The starting design is a helical minibinder of 93 residues, set against an HTH arsR-type domain-containing protein from Actinomycetes. Its second, third and fourth helices form most of the face that meets the target.

Target sequence: MNSEELLALLSAVGHAQRLRVIGELADGRLYVSELARRLGMSRPLLYMHLDRLEKAGLVVGRLELSEDGKALKYFELAPFELKLNVATVLAALQEDRSGAAPSEETGDVGGAVEPPSAKGPNDPRGTRT

Starting binder sequence: GVFDFYYEAFTDMADLIKDKELKKDLLKFIKDPKGFYKKYAKMEGLDPDSEKNQNYFLYTVAKSMFSEGNIGEYESFDEFYDRQARKYRRRHQ

Every structure and outcome described here is a model's prediction, and none is a laboratory measurement.

In the middle of the interface, binder F29, F36, V61 and M65 gather around target P44, while binder Y40, Y56, F57 and T60 cover target M48. Charged pairs flank this largely nonpolar patch. Binder D25 and E68 form salt bridges with target R43, and binder E44 does the same with target R18 and R52. Each step alters the parent sequence, meaning the best design so far, and is judged against it.

The first step combines M43L in helix 3 with Y81W in helix 5, and the variant is predicted to bind more weakly. Binder M43 makes a backbone hydrogen bond to target H15 and rests against target H49. Leucine, shorter and branched, keeps the bond but loses the H49 contact. At binder position 81, a glancing contact with target A118 gives way to an equally faint one with target N122. With both changes made together, neither can be singled out as the cause.

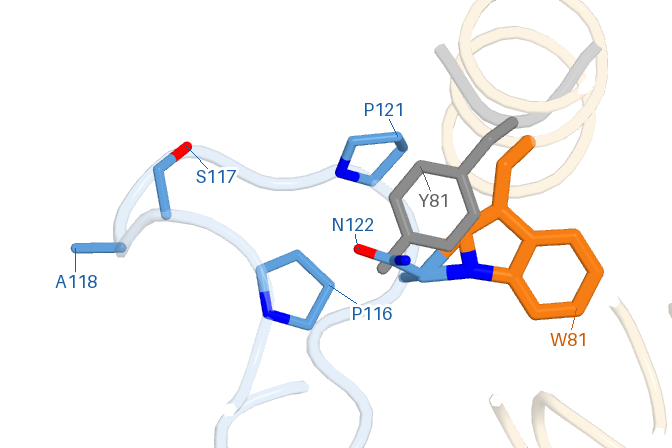
Binder Y81W near target A118 and N122, with the old side chain in gray, the new one in orange and target residues in blue. The close-ups each come from a single predicted structure, whose polar contacts are dashed; some don't hold up in repeat predictions, and the text doesn't count them.

S67E, in helix 4, is far inferior by the score. Binder S67 hydrogen-bonds to target K73, and on paper a glutamate could turn that bond into a salt bridge. Instead, the model can no longer place the binder reliably. The site may need a small, neutral side chain, though there are no trustworthy new contacts to check this against.

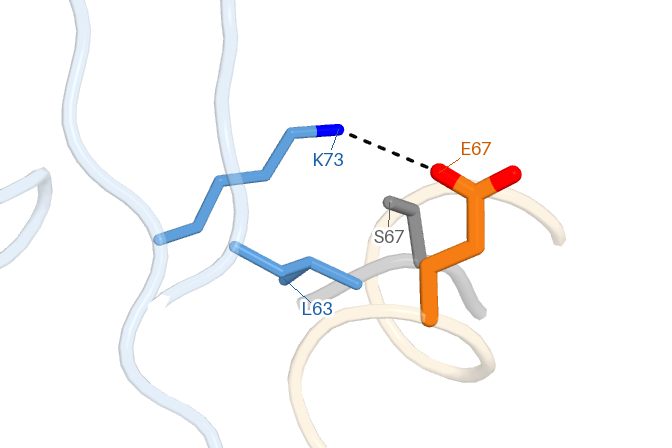
Binder S67E beside target L63 and K73.

With F29K, in helix 2, the binder is predicted to bind much more weakly. Binder F29 lies against target P44, a familiar pairing in which an aromatic face meets the proline ring. The lysine variant has no dependable docked position. A likely reading is that a flexible, charged chain is a poor cover for the proline, especially with the positive target R43 next door.

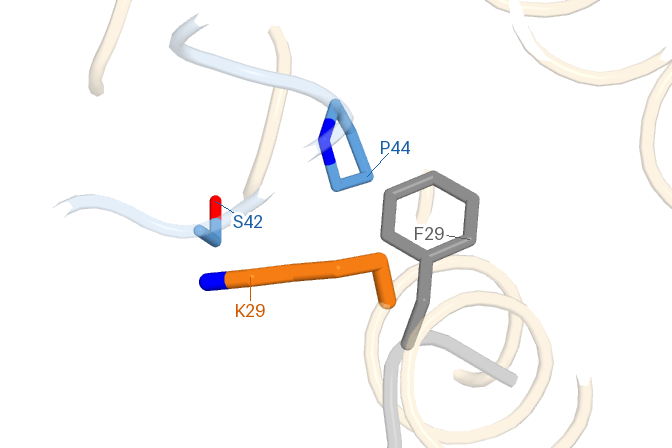
Binder F29K with target S42 and P44.

The next change, V61T in helix 4, is also far inferior by the score. Binder V61 is another of the residues around target P44, and with threonine there the arrangement of the complex becomes uncertain. Threonine has nearly the shape of valine, with a hydroxyl in place of a methyl group. That points to polarity as the problem, since a hydroxyl is costly to bury without a hydrogen-bonding partner.

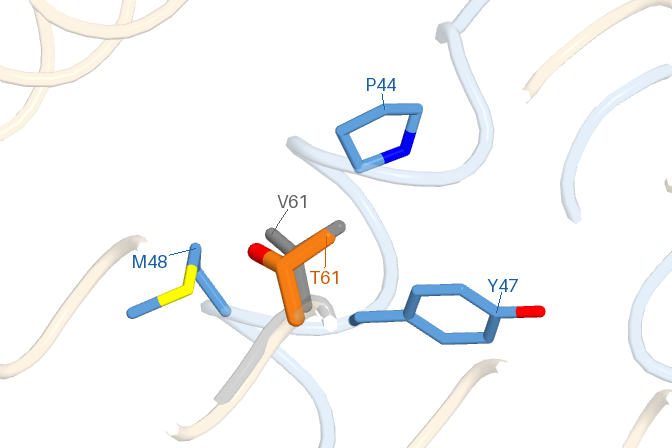
Binder V61T, overlaid on the parent's pose, with target P44, Y47 and M48.

E68L, further along helix 4, is predicted to bind far more weakly. Binder E68 does several jobs: it forms the salt bridge with target R43, hydrogen-bonds to target Y47 and leans on target V32 and K73. Leucine could offer nonpolar contact, but it can make neither polar interaction. The model finds no convincing placement for the variant, which suggests that the carboxylate helps to anchor the binder.

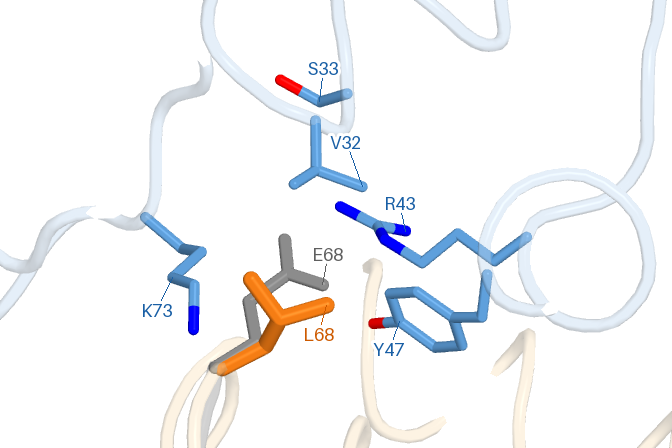
Binder E68L, superimposed on the parent's pose, among target V32, R43, Y47 and K73.

Pairing V61Y with E68D gives a design that is inferior by the score. Binder Y61 still meets target P44 and extends to target R43 and Y47. Binder D68 keeps the hydrogen bond to target Y47 and the contact with target K73, but loses target V32 and the R43 salt bridge, plausibly because aspartate is one carbon shorter. The binder also shifts, separating its S67 from target K73 and its N70 from target A71. Either the bulkier ring or the shorter acid could be responsible.

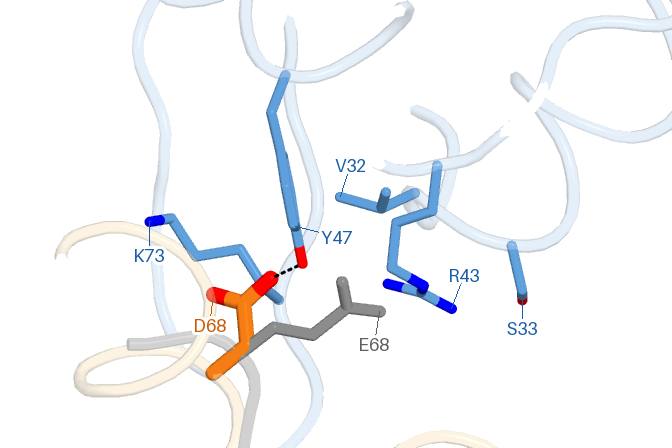
Binder E68D with target V32, R43, Y47 and K73.

The S67D variant is predicted to bind much more weakly. Where serine gives a defined hydrogen bond to target K73, aspartate leaves the binder without a reliable position. Both acids have now fared badly here, so the length of glutamate is unlikely to be the whole explanation. Negative charge directly beside binder E68 may be unwelcome, even with a lysine nearby on the target.

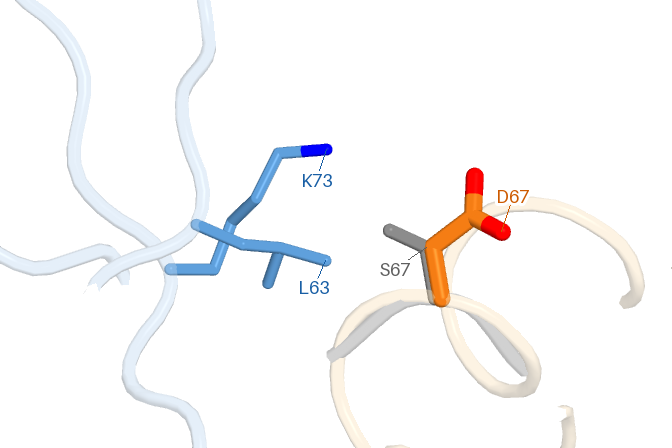
Binder S67D, placed on the parent's pose, next to target L63 and K73.

E68K proves far inferior by the score. It puts a positive side chain where binder E68 pairs with target R43 and touches target K73, and no credible docking emerges. Repulsion is a reasonable suspect, but neutral leucine also does very badly. The simplest inference is that the link to target R43 matters, since none of the three replacements is seen to keep it. The starting design is still the parent sequence.

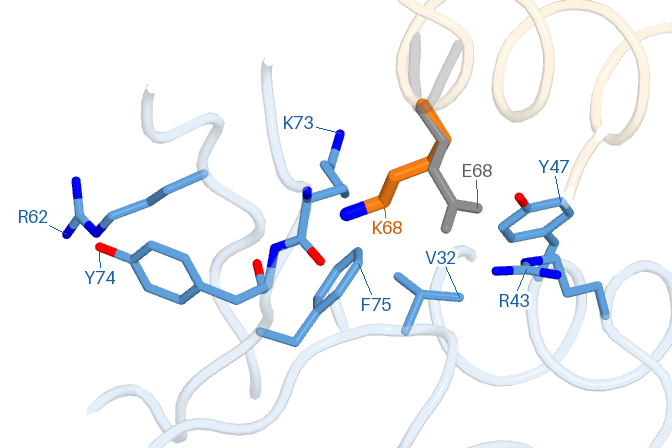
Binder E68K, overlaid on the parent's pose, near target V32, R43, Y47 and K73.

M43E, back in helix 3, is predicted to bind much more tightly and is carried forward in a new parent sequence. Binder E43 keeps the backbone hydrogen bond to target H15 and gives up methionine's contact with target H49. Elsewhere, binder F36 gains a contact with target S42, and binder E44 gains a hydrogen bond to target H15. Leucine shows the same direct contacts at this position as glutamate, so those cannot explain the gain. An acid may simply suit a polar target surface that includes H15, Q17 and R18, and help its neighbours settle.

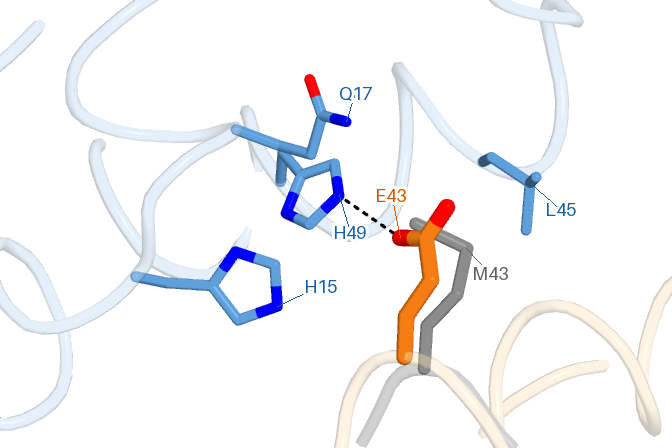
Binder M43E among target H15, Q17, L45 and H49.

At the adjacent position, E44N is inferior to the new parent sequence by the score. Binder E44 bridges to target R18 and R52 and hydrogen-bonds to target H15, whereas asparagine retains only a hydrogen bond to R18. A shorter, neutral amide probably lacks both the reach and the charge to engage this group of residues, and the glutamate stays.

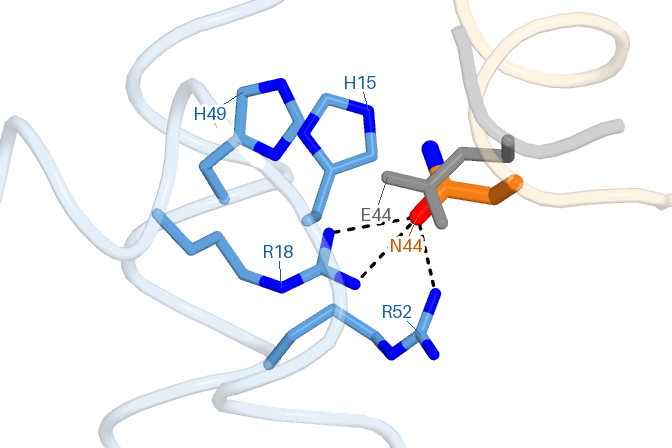
Binder E44N facing target H15, R18 and R52.

K39E in helix 3 and M65F in helix 4 come together, and the result is predicted to bind more tightly. Both join M43E in the parent sequence. Binder residue 39 touches target L45 before and after its charge is reversed. Binder M65, which by now contacts only target Y47, becomes a ring that also reaches target R43, and binder E43 now nestles against target H15. Aromatic rings sit well beside arginine and tyrosine, and another acid may suit this arginine-rich target, but the step does not separate the two effects.

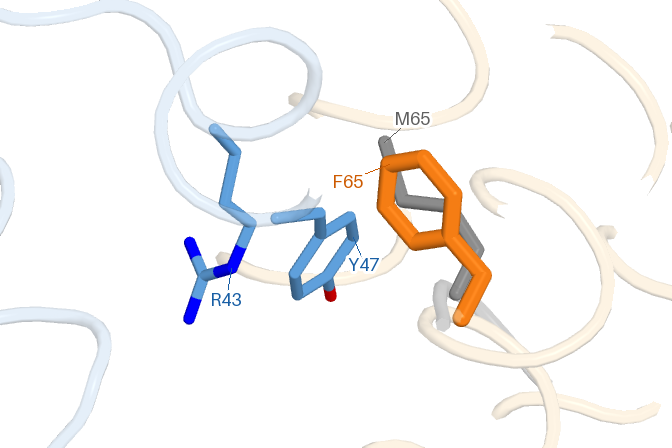
Binder M65F alongside target R43 and Y47.

F65Y comes out about level by the score. Tyrosine meets the same target residues, R43 and Y47, while the binder moves and its Y56 picks up target P115. The ring appears to be sufficient, as the added hydroxyl finds no hydrogen-bonding partner on the target. The parent sequence keeps phenylalanine.

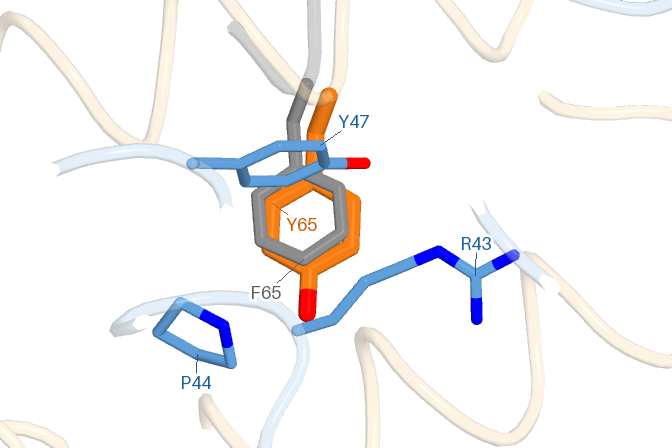
Binder F65Y with target R43, P44 and Y47.

K52M, in helix 4, leaves predicted binding essentially unchanged and is not kept. Binder K52 touches target A112 in the parent sequence, while methionine makes no consistent contact and the binder repositions. The lysine's partner in the starting design is a different one, target E114, so its hold on this glycine- and proline-rich tail of the target is probably loose and cheap to give up.

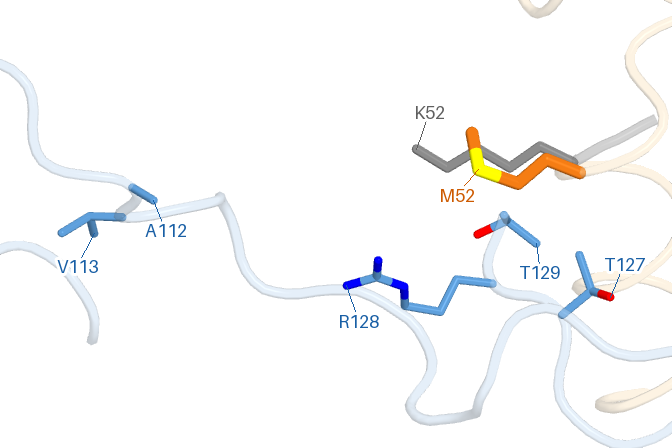
Binder K52M near target A112 and V113.

The combination of F36M and F57L is predicted to bind more weakly. In helix 3, binder M36 stays on target P44 but trades target S42 for L45. In helix 4, binder L57 still meets target M48. The binder shifts, so that its Y40 gains a contact with target H49 and a hydrogen bond to target R52, and its F65 reaches target P44. In exchange, hydrogen bonds disappear between binder E43 and target H15 and H49, and between binder Y56 and target D51. One or both rings may hold the helices in the alignment that those bonds need.

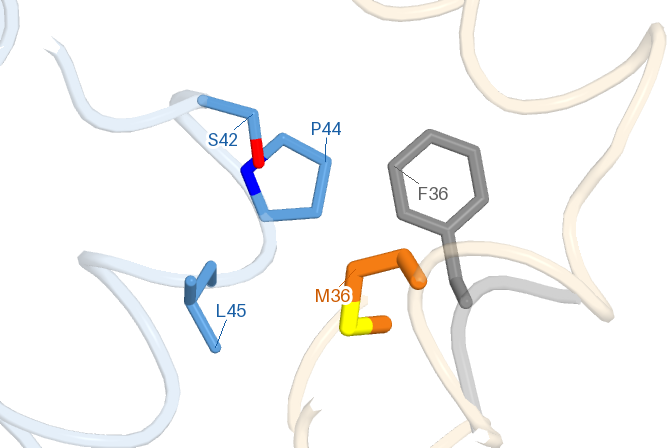
Binder F36M beside target S42, P44 and L45.

F57Q on its own is likewise inferior by the score. Glutamine still touches target M48, but the binder moves and its Y56 and T60 both lose that methionine. New contacts from binder Y40, V61 and F65, to target H49, M48 and P44 respectively, do not make up the difference. Both variants at this position fit the idea that a large aromatic ring organizes the binder's surface around target M48, in a way that merely touching it does not.

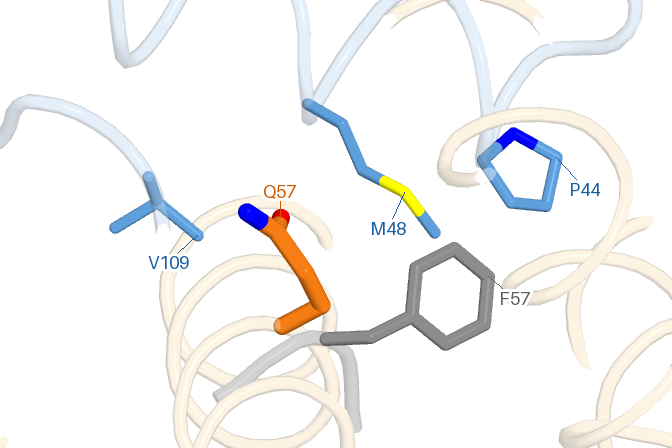
Binder F57Q with target P44, M48 and V109.

A85H with R89W, both in helix 5, is roughly even with the parent sequence by the score. Binder H85 reaches target P124, where alanine has no lasting contact, and binder W89 loses the arginine's faint brush with target A118. The binder shifts, and its Y56 meets target P115. All these exchanges involve the target's tail and bring no evident net benefit, so neither change is adopted.

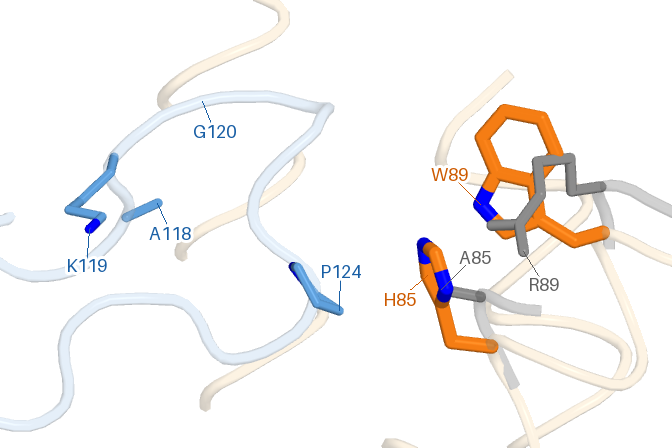
Binder A85H and R89W near target A118 and P124.

The best design overall carries K39E, M43E and M65F. It is predicted to bind much more tightly than the starting design, and its interface is modelled with confidence.

Final binder sequence: GVFDFYYEAFTDMADLIKDKELKKDLLKFIKDPKGFYKEYAKEEGLDPDSEKNQNYFLYTVAKSFFSEGNIGEYESFDEFYDRQARKYRRRHQ

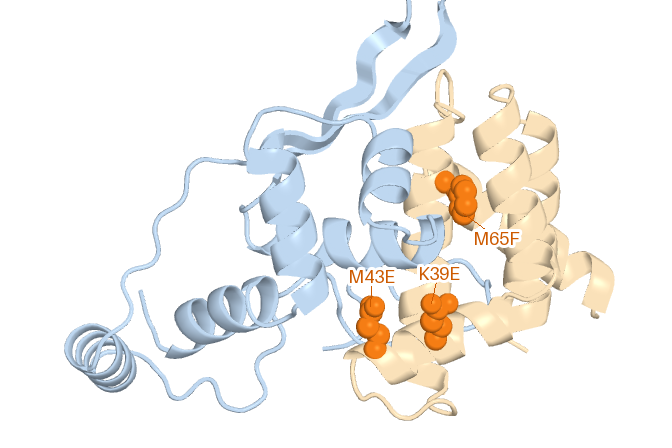
The final complex, with the target in pale blue, the binder in pale orange and the side chains that differ from the start as orange spheres.

The predictions favor a binder that covers target P44, Y47 and M48 with nonpolar and aromatic side chains. Here that means phenylalanine at binder positions 29 and 57 and valine at 61, along with phenylalanine at 36 and either phenylalanine or tyrosine at 65, although the case for rings at 36 and 65 rests on paired changes. Around this centre they favor glutamates: binder E68 for target R43 and Y47, binder E44 for target R18, and binder E43, which in the final model hydrogen-bonds to both target H15 and H49. Binder E39 fits the pattern, but its own contribution is untested.

The predictions disfavor polar replacements in the nonpolar centre, removing the acid at binder position 44 or 68, and probably shortening it at 68. Acids also need careful placement, since binder position 67 does far better as a small, neutral serine even though it faces target K73. The changes tried opposite the target's tail, at binder positions 52, 85 and 89, make little predicted difference.